Shaping a Helical Minibinder for a DUF86 Protein

A lone tryptophan lies among the leucines and isoleucines of a mostly helical site on the target, a DUF86 domain-containing protein from Actinomycetes. The binder is a 78-residue miniprotein that meets this surface with two helices.

Target sequence: MSRSVSDRLRDILDAIDRCLAYQESMLSTDAALAGMAQDAVLRNIGVIGEAVNHLPADLAGRHPEIDWAAIVGMRNIVVHEYFRVEAATLADVLDTDLR

Starting binder: MSARERLRRLRRFRDALRYFPQLYEFAARYILREYDDDDDDDGDEGEVEDAFEDTSSALADFLEVLEESMDATMARAQ

The two are predicted to dock like this:
């Protein structure tokens, strides 16, 4: 069954809160933890874009101060490849410091 | 994909993230109005504004850290 607008907005709030909660782990020197946290952050960014994509167009149109298309576009980029590449680069730096 | 194209896509992603504080405030206010729709709006929005400012500050810190990491990666990728 379709989800209400309020349900979609709660998904957005929860996903933003999770991104904030995972921030420190994403920069951890433990590469496995950092990779898991980065994947979780990217997945939640996708959740935000998906929820925004399902908001009623008239509701979004009444709030032009938010670039809704840019937010939806984040989902389409699927930036976990970018963060995986960045995580691998970060892991190389951390390997240099730890080894 | 070229390093220049990759940097451009990362920059667009970063720019979109900067809307998260406004999106958060919009979502929070919408939900609170739905719960308080019974009696309406006395304008006691101070608690909402305080919570939004705390979250907005945390989001700004998160975005700054993420931007710094992305900028360092972009510089290496040239």
């Amino acid at each position: 069954m379709s989800r209400s607008v309020s349900d979609r907005l709660r998904d957005i709030l929860d996903a933003i809160d999770r991104c904030l909660a995972y921030q420190e782990s994403m920069l951890s020197t433990d590469a496995a933890l950092a990779g898991m946290a980065q994947d979780a952050v990217l997945r939640n960014i996708g959740v935000i874009g998906e929820a925004v994509n399902h908001l009623p167009a008239d509701l979004a149109g009444r709030h032009p101060e938010i670039d809704w298309a840019a937010i939806v576009g984040m989902r389409n980029i699927v930036v976990h490849e970018y963060f995986r590449v960045e995580a691998a680069t970060l892991a190389d730096v951390l390997d240099t410091d730890l080894r | 994909m070229s390093a220049r194209e990759r940097l451009r896509r990362l920059r667009r992603f970063r720019d979109a993230l900067r809307y998260f504080p406004q999106l958060y405030e919009f979502a929070a206010r919408y939900i609170l109005r739905e719960y308080d729709d019974d009696d309406d709006d006395d304008g006691d929005e101070g608690e909402v504004e305080d919570a939004f400012e705390d979250t907005s500050s945390a989001l700004a810190d998160f975005l700054e850290v993420l931007e710094e990491s992305m900028d360092a990666t972009m510089a290496r990728a040239q």

All structures and binding effects described here come from computation, not experiment. Every substitution is in the binder, and each mutant is built from and compared with the baseline, the best design so far.

1. Tyr19→His with Ile31→Tyr is predicted to weaken binding. In the baseline, both positions lie on the first helix: Tyr19 rests against target Ile66, Asp67 and Ile71, and Ile31 against target Leu9 and Arg10. Histidine offers less nonpolar surface and tyrosine needs more room, so either could disturb the fit, but the mutant cannot be placed reliably enough to tell.

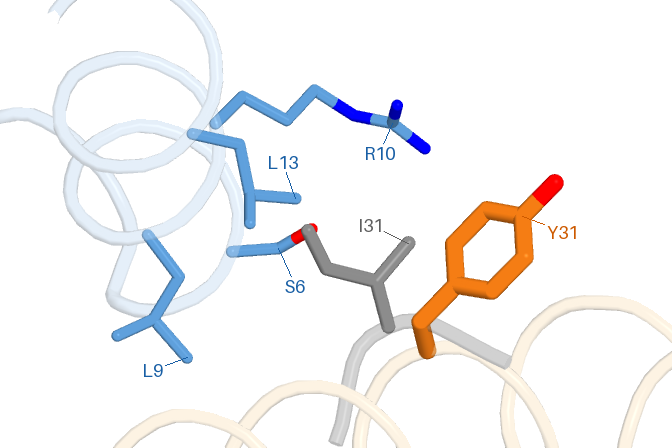
Ile31→Tyr overlaid on the baseline pose near target Leu9 and Arg10, with the old side chain gray, the new one orange and target residues blue. Throughout, dashed lines are the polar contacts of just the one model drawn; the text counts only contacts that most of the models share.

2. Arg6→Asp with Phe20→Leu leaves computed binding about the same. On the first helix, position 6 gives up its contact with target Val85. Leu20 still meets target Ile48 but no longer reaches Met74, as the phenyl ring does. A smaller hydrophobic residue appears tolerable here, though the baseline stays unchanged.

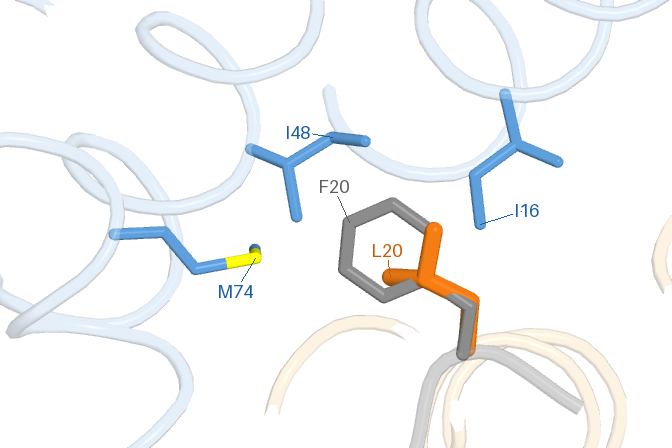
Phe20→Leu beside target Ile16, Ile48 and Met74.

3. With Arg9→Lys and Phe20→Arg, computed binding goes down. Binder Arg9 only grazes target Ile77, and lysine preserves its charge. Arg20, however, brings a charge to the nonpolar patch of target Ile48 and Met74. That is the likelier cause, although no dependable model of the complex confirms it.

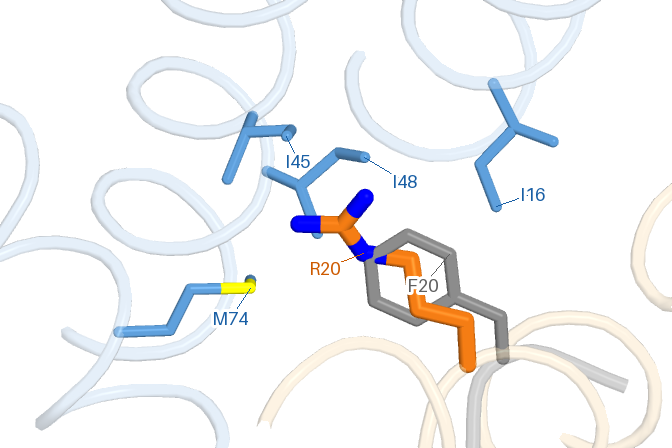
Phe20→Arg among target Ile16, Ile45, Ile48 and Met74.

4. The mutant carrying Phe13→Lys and Ser69→Gly underperforms in silico. Phe13, on the first helix, covers target Ile45 and Met74, while Ser69, on the second, has no lasting partner. Lysine suits a greasy surface poorly and glycine tends to loosen helices. Either may contribute, and the mutant's position on the target is uncertain.

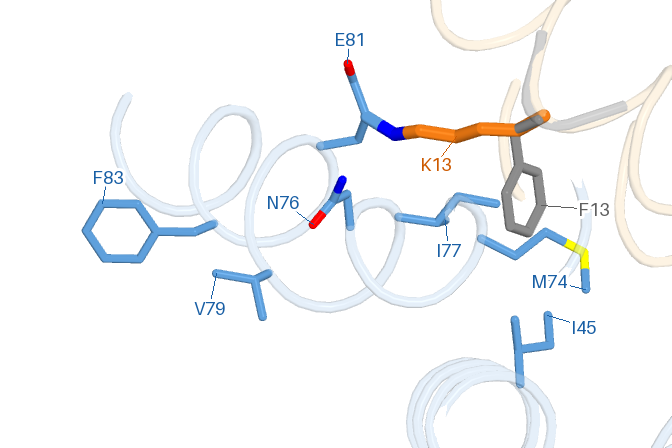
Phe13→Lys with target residues including Ile45, Met74 and Ile77.

5. Val65→Ile with Thr73→Asn is predicted to be harmless, with no real gain. On the second helix, Val65 contacts target Leu27 and Thr73 brushes target Glu86. Neither replacement holds a steady contact, which suggests that these peripheral interactions contribute little. The baseline is kept.

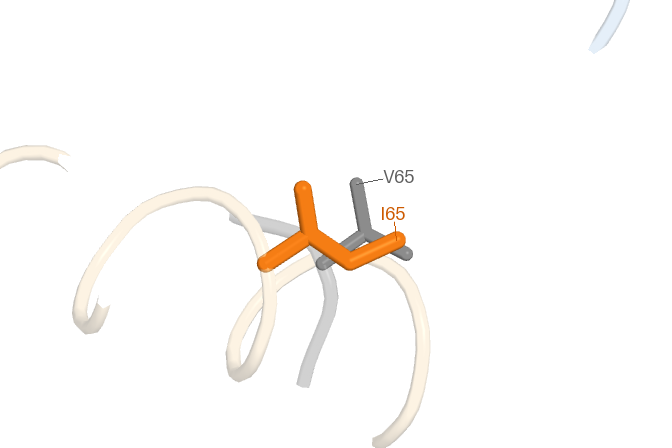
Val65→Ile with the old binder overlaid on the new pose and no target residue close enough to draw.

6. Leu23→Ser with Glu34→Asn is predicted to be harmful. Leu23, on the first helix, nestles among target Ile12, Val52, Trp68 and Ile71, and Glu34 hydrogen-bonds to target Ser6. Small, polar serine would leave that hydrophobic pocket underfilled, and the shorter asparagine might miss the bond. The modelling finds no convincing arrangement for this mutant.

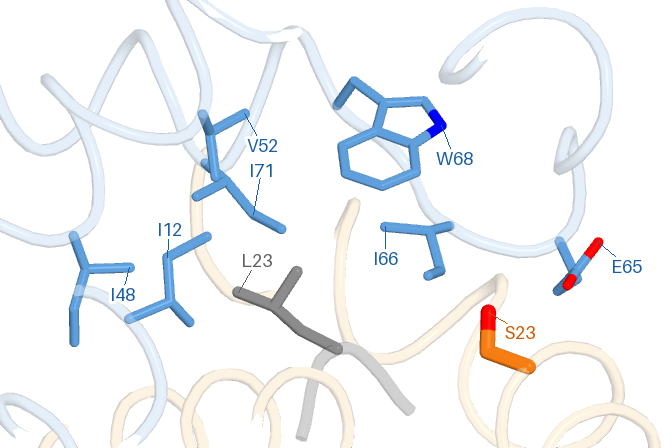
Leu23→Ser overlaid on the baseline pose among target Ile12, Val52, Trp68 and Ile71.

7. Leu23→Lys paired with Tyr24→Phe is predicted to bind more weakly. Lysine would put a charge into the pocket by target Trp68. Phenylalanine could still cover target Leu13 and Ile16, but lacks the hydroxyl that Tyr24 offers target Asp17. Although the complex is again unresolved, this and the previous mutant suggest that position 23 needs a nonpolar side chain.

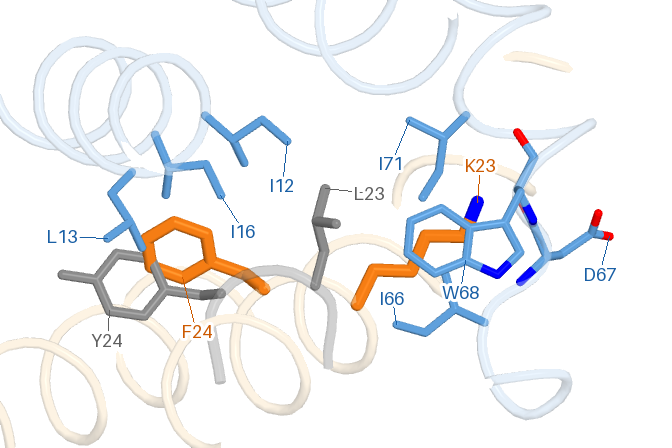
Leu23→Lys and Tyr24→Phe overlaid on the baseline pose near target Leu13, Ile16, Trp68 and Ile71.

8. Tyr24→His with Ala28→Tyr is predicted to bind far more tightly, and becomes the baseline. His24 stays against target Leu13 and Ile16 without the hydrogen bond to Asp17, so that bond seems dispensable. Tyr28 only skims target Leu13, which alanine contacts more fully. These local changes do not explain the gain, and neither substitution can be credited alone. Elsewhere, binder Leu10, Arg12 and Phe20 pick up target Val79, Ile77 and Ile71 respectively, while binder Leu59 loses target Leu20.

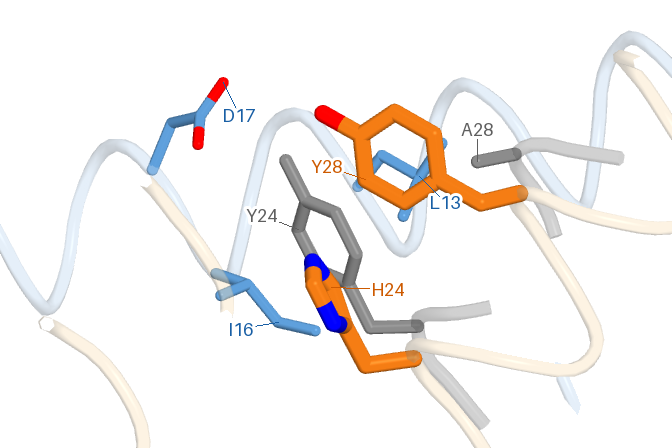
Tyr24→His and Ala28→Tyr beside target Leu13, Ile16 and Asp17.

9. Computed binding falls sharply with Arg12→Tyr and Ser69→Glu. The binder adopts a different pose, and position 12 loses target Ile77. Position 69, formerly just touching target Val85, now lies against target Leu9, Leu59 and His63, with a hydrogen bond to His63 and a salt bridge to Arg62. These new interactions apparently cannot make up for leaving the earlier arrangement.

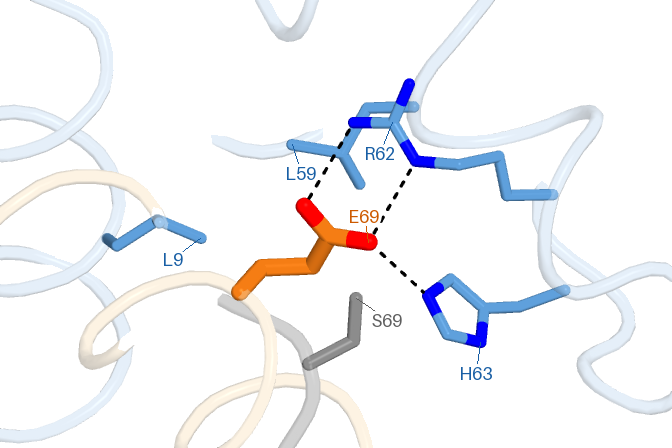
Ser69→Glu near target Leu9, Leu59, Arg62 and His63, with the old binder overlaid on the new pose.

10. Phe13→Trp with Ile31→Leu underperforms badly in silico. In this baseline, Phe13 is surrounded by target Leu42, Ile45, Met74, Ile77 and Val79, where a larger indole ring may not fit. Leucine also changes the branching presented to target Leu9 and Arg10. Without a trustworthy pose, crowding remains a conjecture.

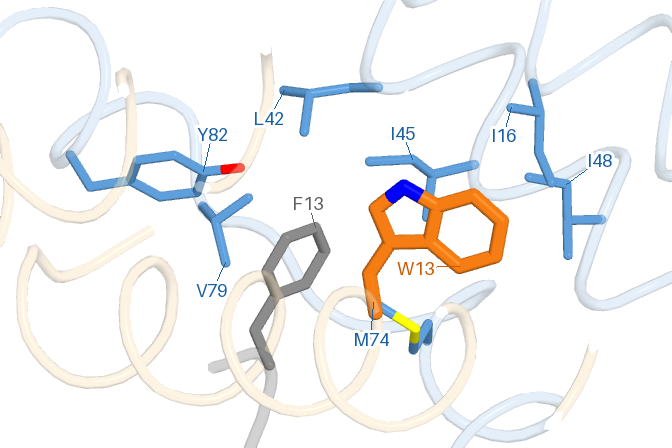
Phe13→Trp overlaid on the baseline pose among target Leu42, Ile45, Met74 and Val79.

11. Arg6→Lys with Phe26→Leu is predicted to bind much more weakly. Position 6 trades a salt bridge with target Glu81 for a glancing contact with Val85. Phe26, on the first helix, spans target Leu9, Leu59, His63 and Trp68, whereas leucine reaches only His63 and Trp68. Both changes look conservative, yet each sheds interactions, plausibly because the new side chain is shorter.

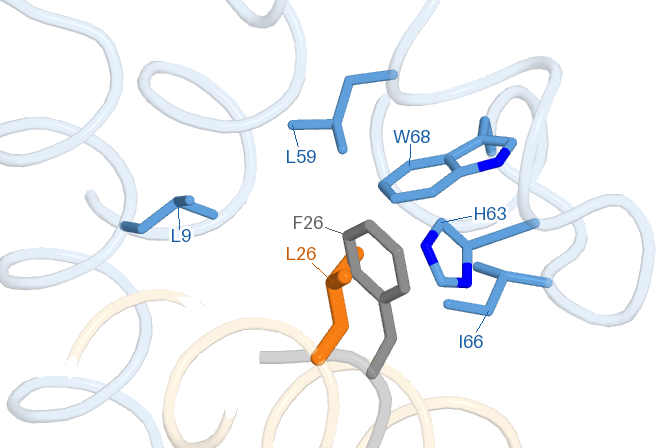
Phe26→Leu facing target Leu9, Leu59, His63 and Trp68.

12. For Phe26→Ser with Leu66→Lys, computed binding drops steeply. Ser26 touches target Ile66 and hydrogen-bonds to the backbone of Asp67, but abandons the ring's partners. On the second helix, Lys66 loses leucine's contact with target Phe83. The pose shifts, bringing binder Arg12 near the like charge of target Arg84. A hydrogen bond seems poor compensation for the lost hydrophobic burial.

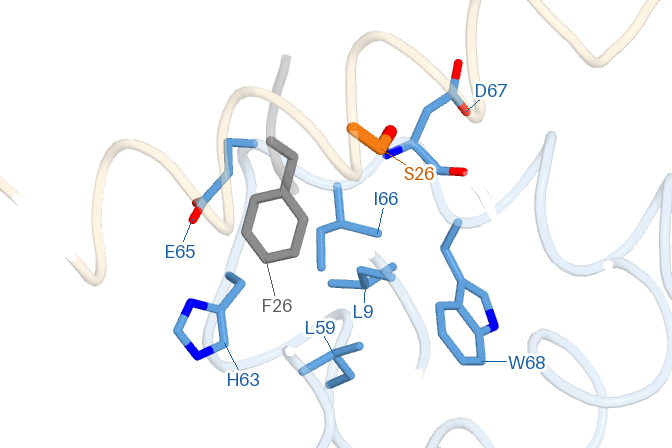
Phe26→Ser near target Ile66, Asp67 and Trp68.

13. Arg9→Pro with Leu17→Ile is predicted to be very harmful. In a shifted pose, position 9 moves from target Ile77 to Glu81 and Tyr82, and position 17 retains only a faint contact with target Met74. Binder Phe13 exchanges target Ile77 and Val79 for Val78. Proline lacks the amide hydrogen a helix needs, and isoleucine branches close to the backbone, so either may unsettle the first helix.

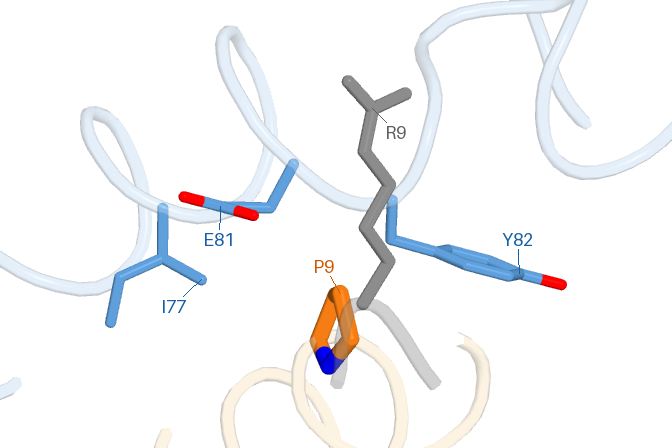
Arg9→Pro near target Ile77, Glu81 and Tyr82, with the old binder overlaid on the new pose.

14. The mutant with Arg9→Thr and Val65→Ala outperforms the baseline in silico and replaces it. Thr9 leaves target Ile77 and grazes Gln38, while Ala65 stays lightly against target Gln23 and also brushes Leu27. The pose shifts: binder Arg6 now hydrogen-bonds to the backbone of target Leu27 and Ser28, and binder Phe13 gains target Met26 but loses Leu42. Binder Leu10 releases target Val79 and Tyr82. The new residues contribute little contact themselves, so the benefit may come from this reseating.

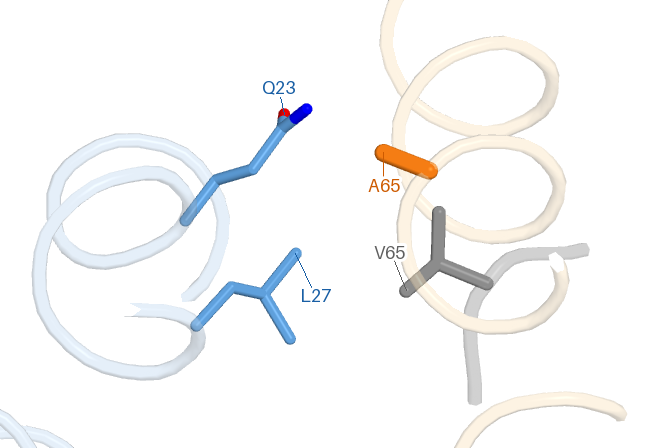
Val65→Ala beside target Gln23 and Leu27.

15. Tyr19→Leu with Phe62→Leu sends computed binding far down. Leu19 keeps target Ala70, Ile71 and Met74 but loses Asp67. On the second helix, Phe62 covers target Leu20, Gln23 and Met26, of which leucine retains only Gln23. Binder Arg6 also loses its backbone hydrogen bonds. Broad rings probably cover these surfaces better than leucine can.

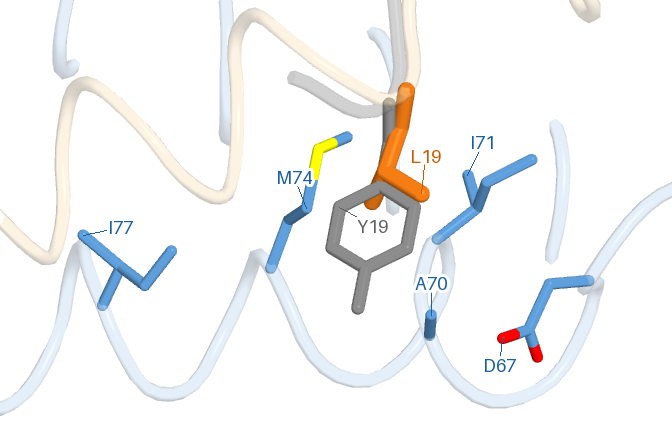
Tyr19→Leu near target Asp67, Ala70, Ile71 and Met74.

16. Tyr28→Ala with Tyr30→Leu is predicted to bind far more weakly. Tyr28 sits firmly on target Leu13 in the current baseline, and alanine scarcely reaches it. Position 30 keeps target Leu9 and Leu59 but exchanges Val5 for His63. Binder Glu34 swaps its hydrogen bond to target Ser6 for a salt bridge with Arg62. Reduced coverage at this end of the first helix is a plausible cause.

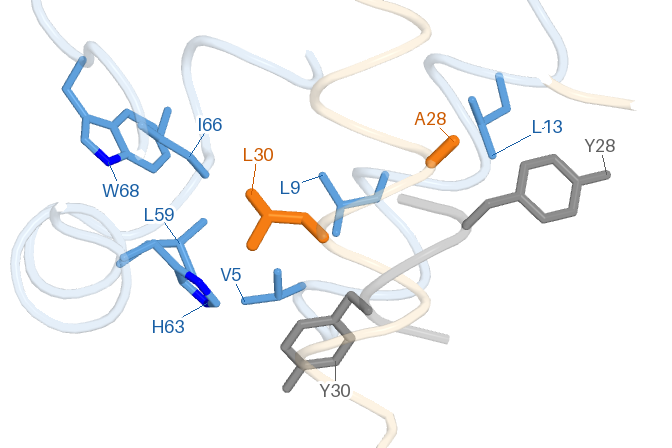
Tyr30→Leu and Tyr28→Ala near target Val5, Leu9, Leu13 and Leu59.

17. Phe26→Val with Tyr28→Ala brings a large fall in computed binding. Of the ring's target partners, now Leu9, Leu59, His63, Ile66 and Trp68, valine keeps only His63. Ala28 again makes marginal contact with target Leu13. The binder shifts and the Arg6 hydrogen bonds disappear, suggesting that packing here helps to position the whole helix.

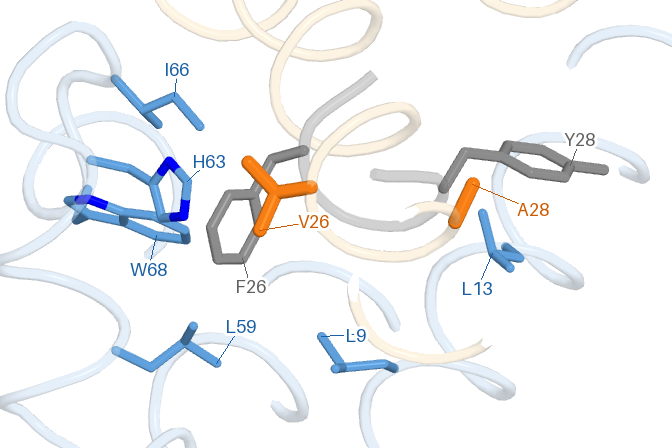
Phe26→Val and Tyr28→Ala near target Leu13, His63 and Trp68.

18. Arg12→Phe with Phe26→Val underperforms in silico. Position 12 moves from target Val78 to Leu42, Ile77 and Glu81. Val26 touches only target His63 and Ile66, and binder Phe20 loses target Ile45 and Met74. The decline is milder than in the previous mutant, perhaps because the new ring recovers some packing, though the two mutants also differ at position 28.

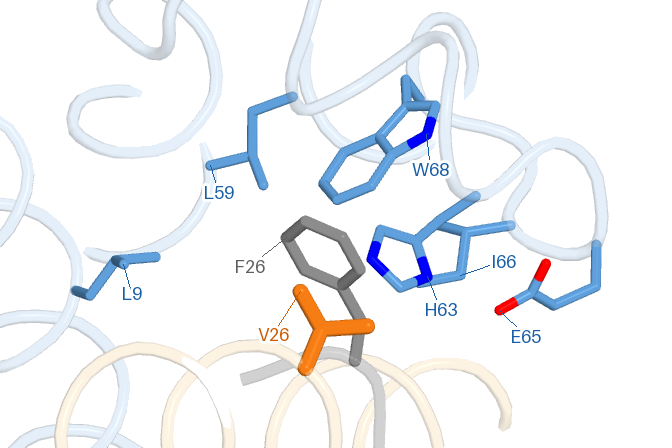
Phe26→Val facing target Leu59, His63, Ile66 and Trp68.

19. Phe26→Val with Tyr30→Leu is predicted to be severely harmful. Val26 is again confined to target His63 and Ile66, and Leu30 holds target Leu9 and Leu59 but misses Val5. The pose shifts, and binder Arg6 loses its backbone partners. The two rings lie a helical turn apart and share target Leu9 and Leu59, so shrinking both probably leaves that patch poorly covered.

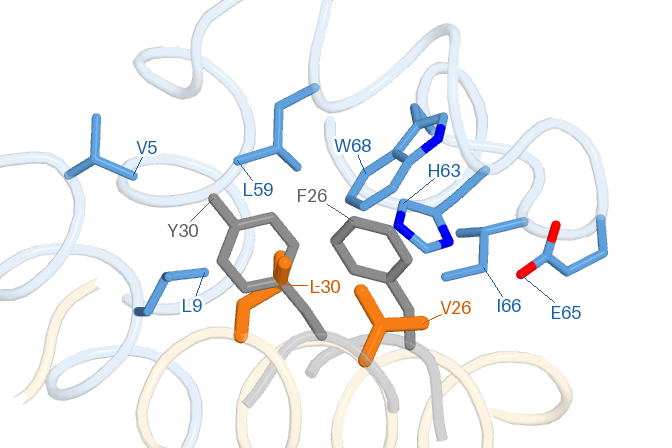
Phe26→Val and Tyr30→Leu near target Val5, Leu9, Leu59 and Trp68.

The best design is mutant 14, which carries Arg9→Thr, Tyr24→His, Ala28→Tyr and Val65→Ala. Its interface is modelled with confidence, and it is predicted to bind far more tightly than the starting design.

Final binder: MSARERLRTLRRFRDALRYFPQLHEFAYRYILREYDDDDDDDGDEGEVEDAFEDTSSALADFLEALEESMDATMARAQ

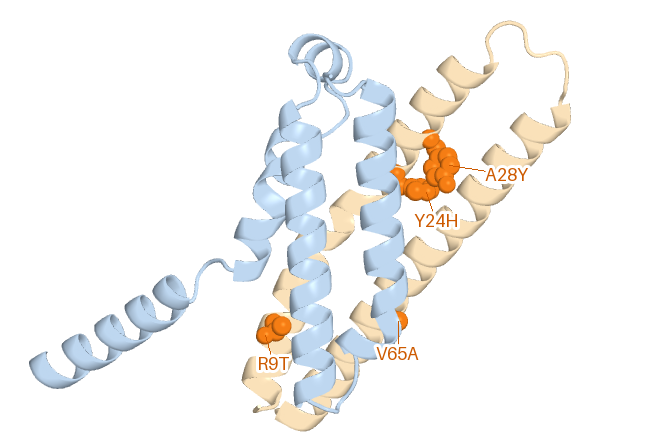
The final complex, with the target pale blue, the binder pale orange and the side chains that differ from the start shown as orange spheres.

The predictions favor a binder that lays a continuous hydrophobic stripe along this target, mainly from its first helix. Because substitutions come in pairs, the preferences at single positions are inferences. The most consistent is for Phe26 against target Leu9, Leu59, His63, Ile66 and Trp68, since every mutant with a smaller residue there fares worse. Binder Leu23 fills the neighboring pocket of target Ile12, Val52 and Ile71. Position 20 needs a hydrophobic group for target Ile48, and phenylalanine suits position 13, by target Val41 and Ile45.

Around this core, the models favor rings: binder Tyr19 over target Ile71 and Met74, His24 and Tyr28 together over target Leu13, Tyr30 over target Val5 and Leu9, and Phe62 over target Leu20 and Met26. Binder Ile31 adds packing on target Leu9 and Arg10, while Arg6 and Glu34 supply hydrogen bonds at the edges, and small residues serve at positions 9 and 65. The predictions disfavor charges at positions 13, 20 and 23, serine at 23, tryptophan at 13, proline within the first helix, and trading broad aromatic packing for an isolated polar contact.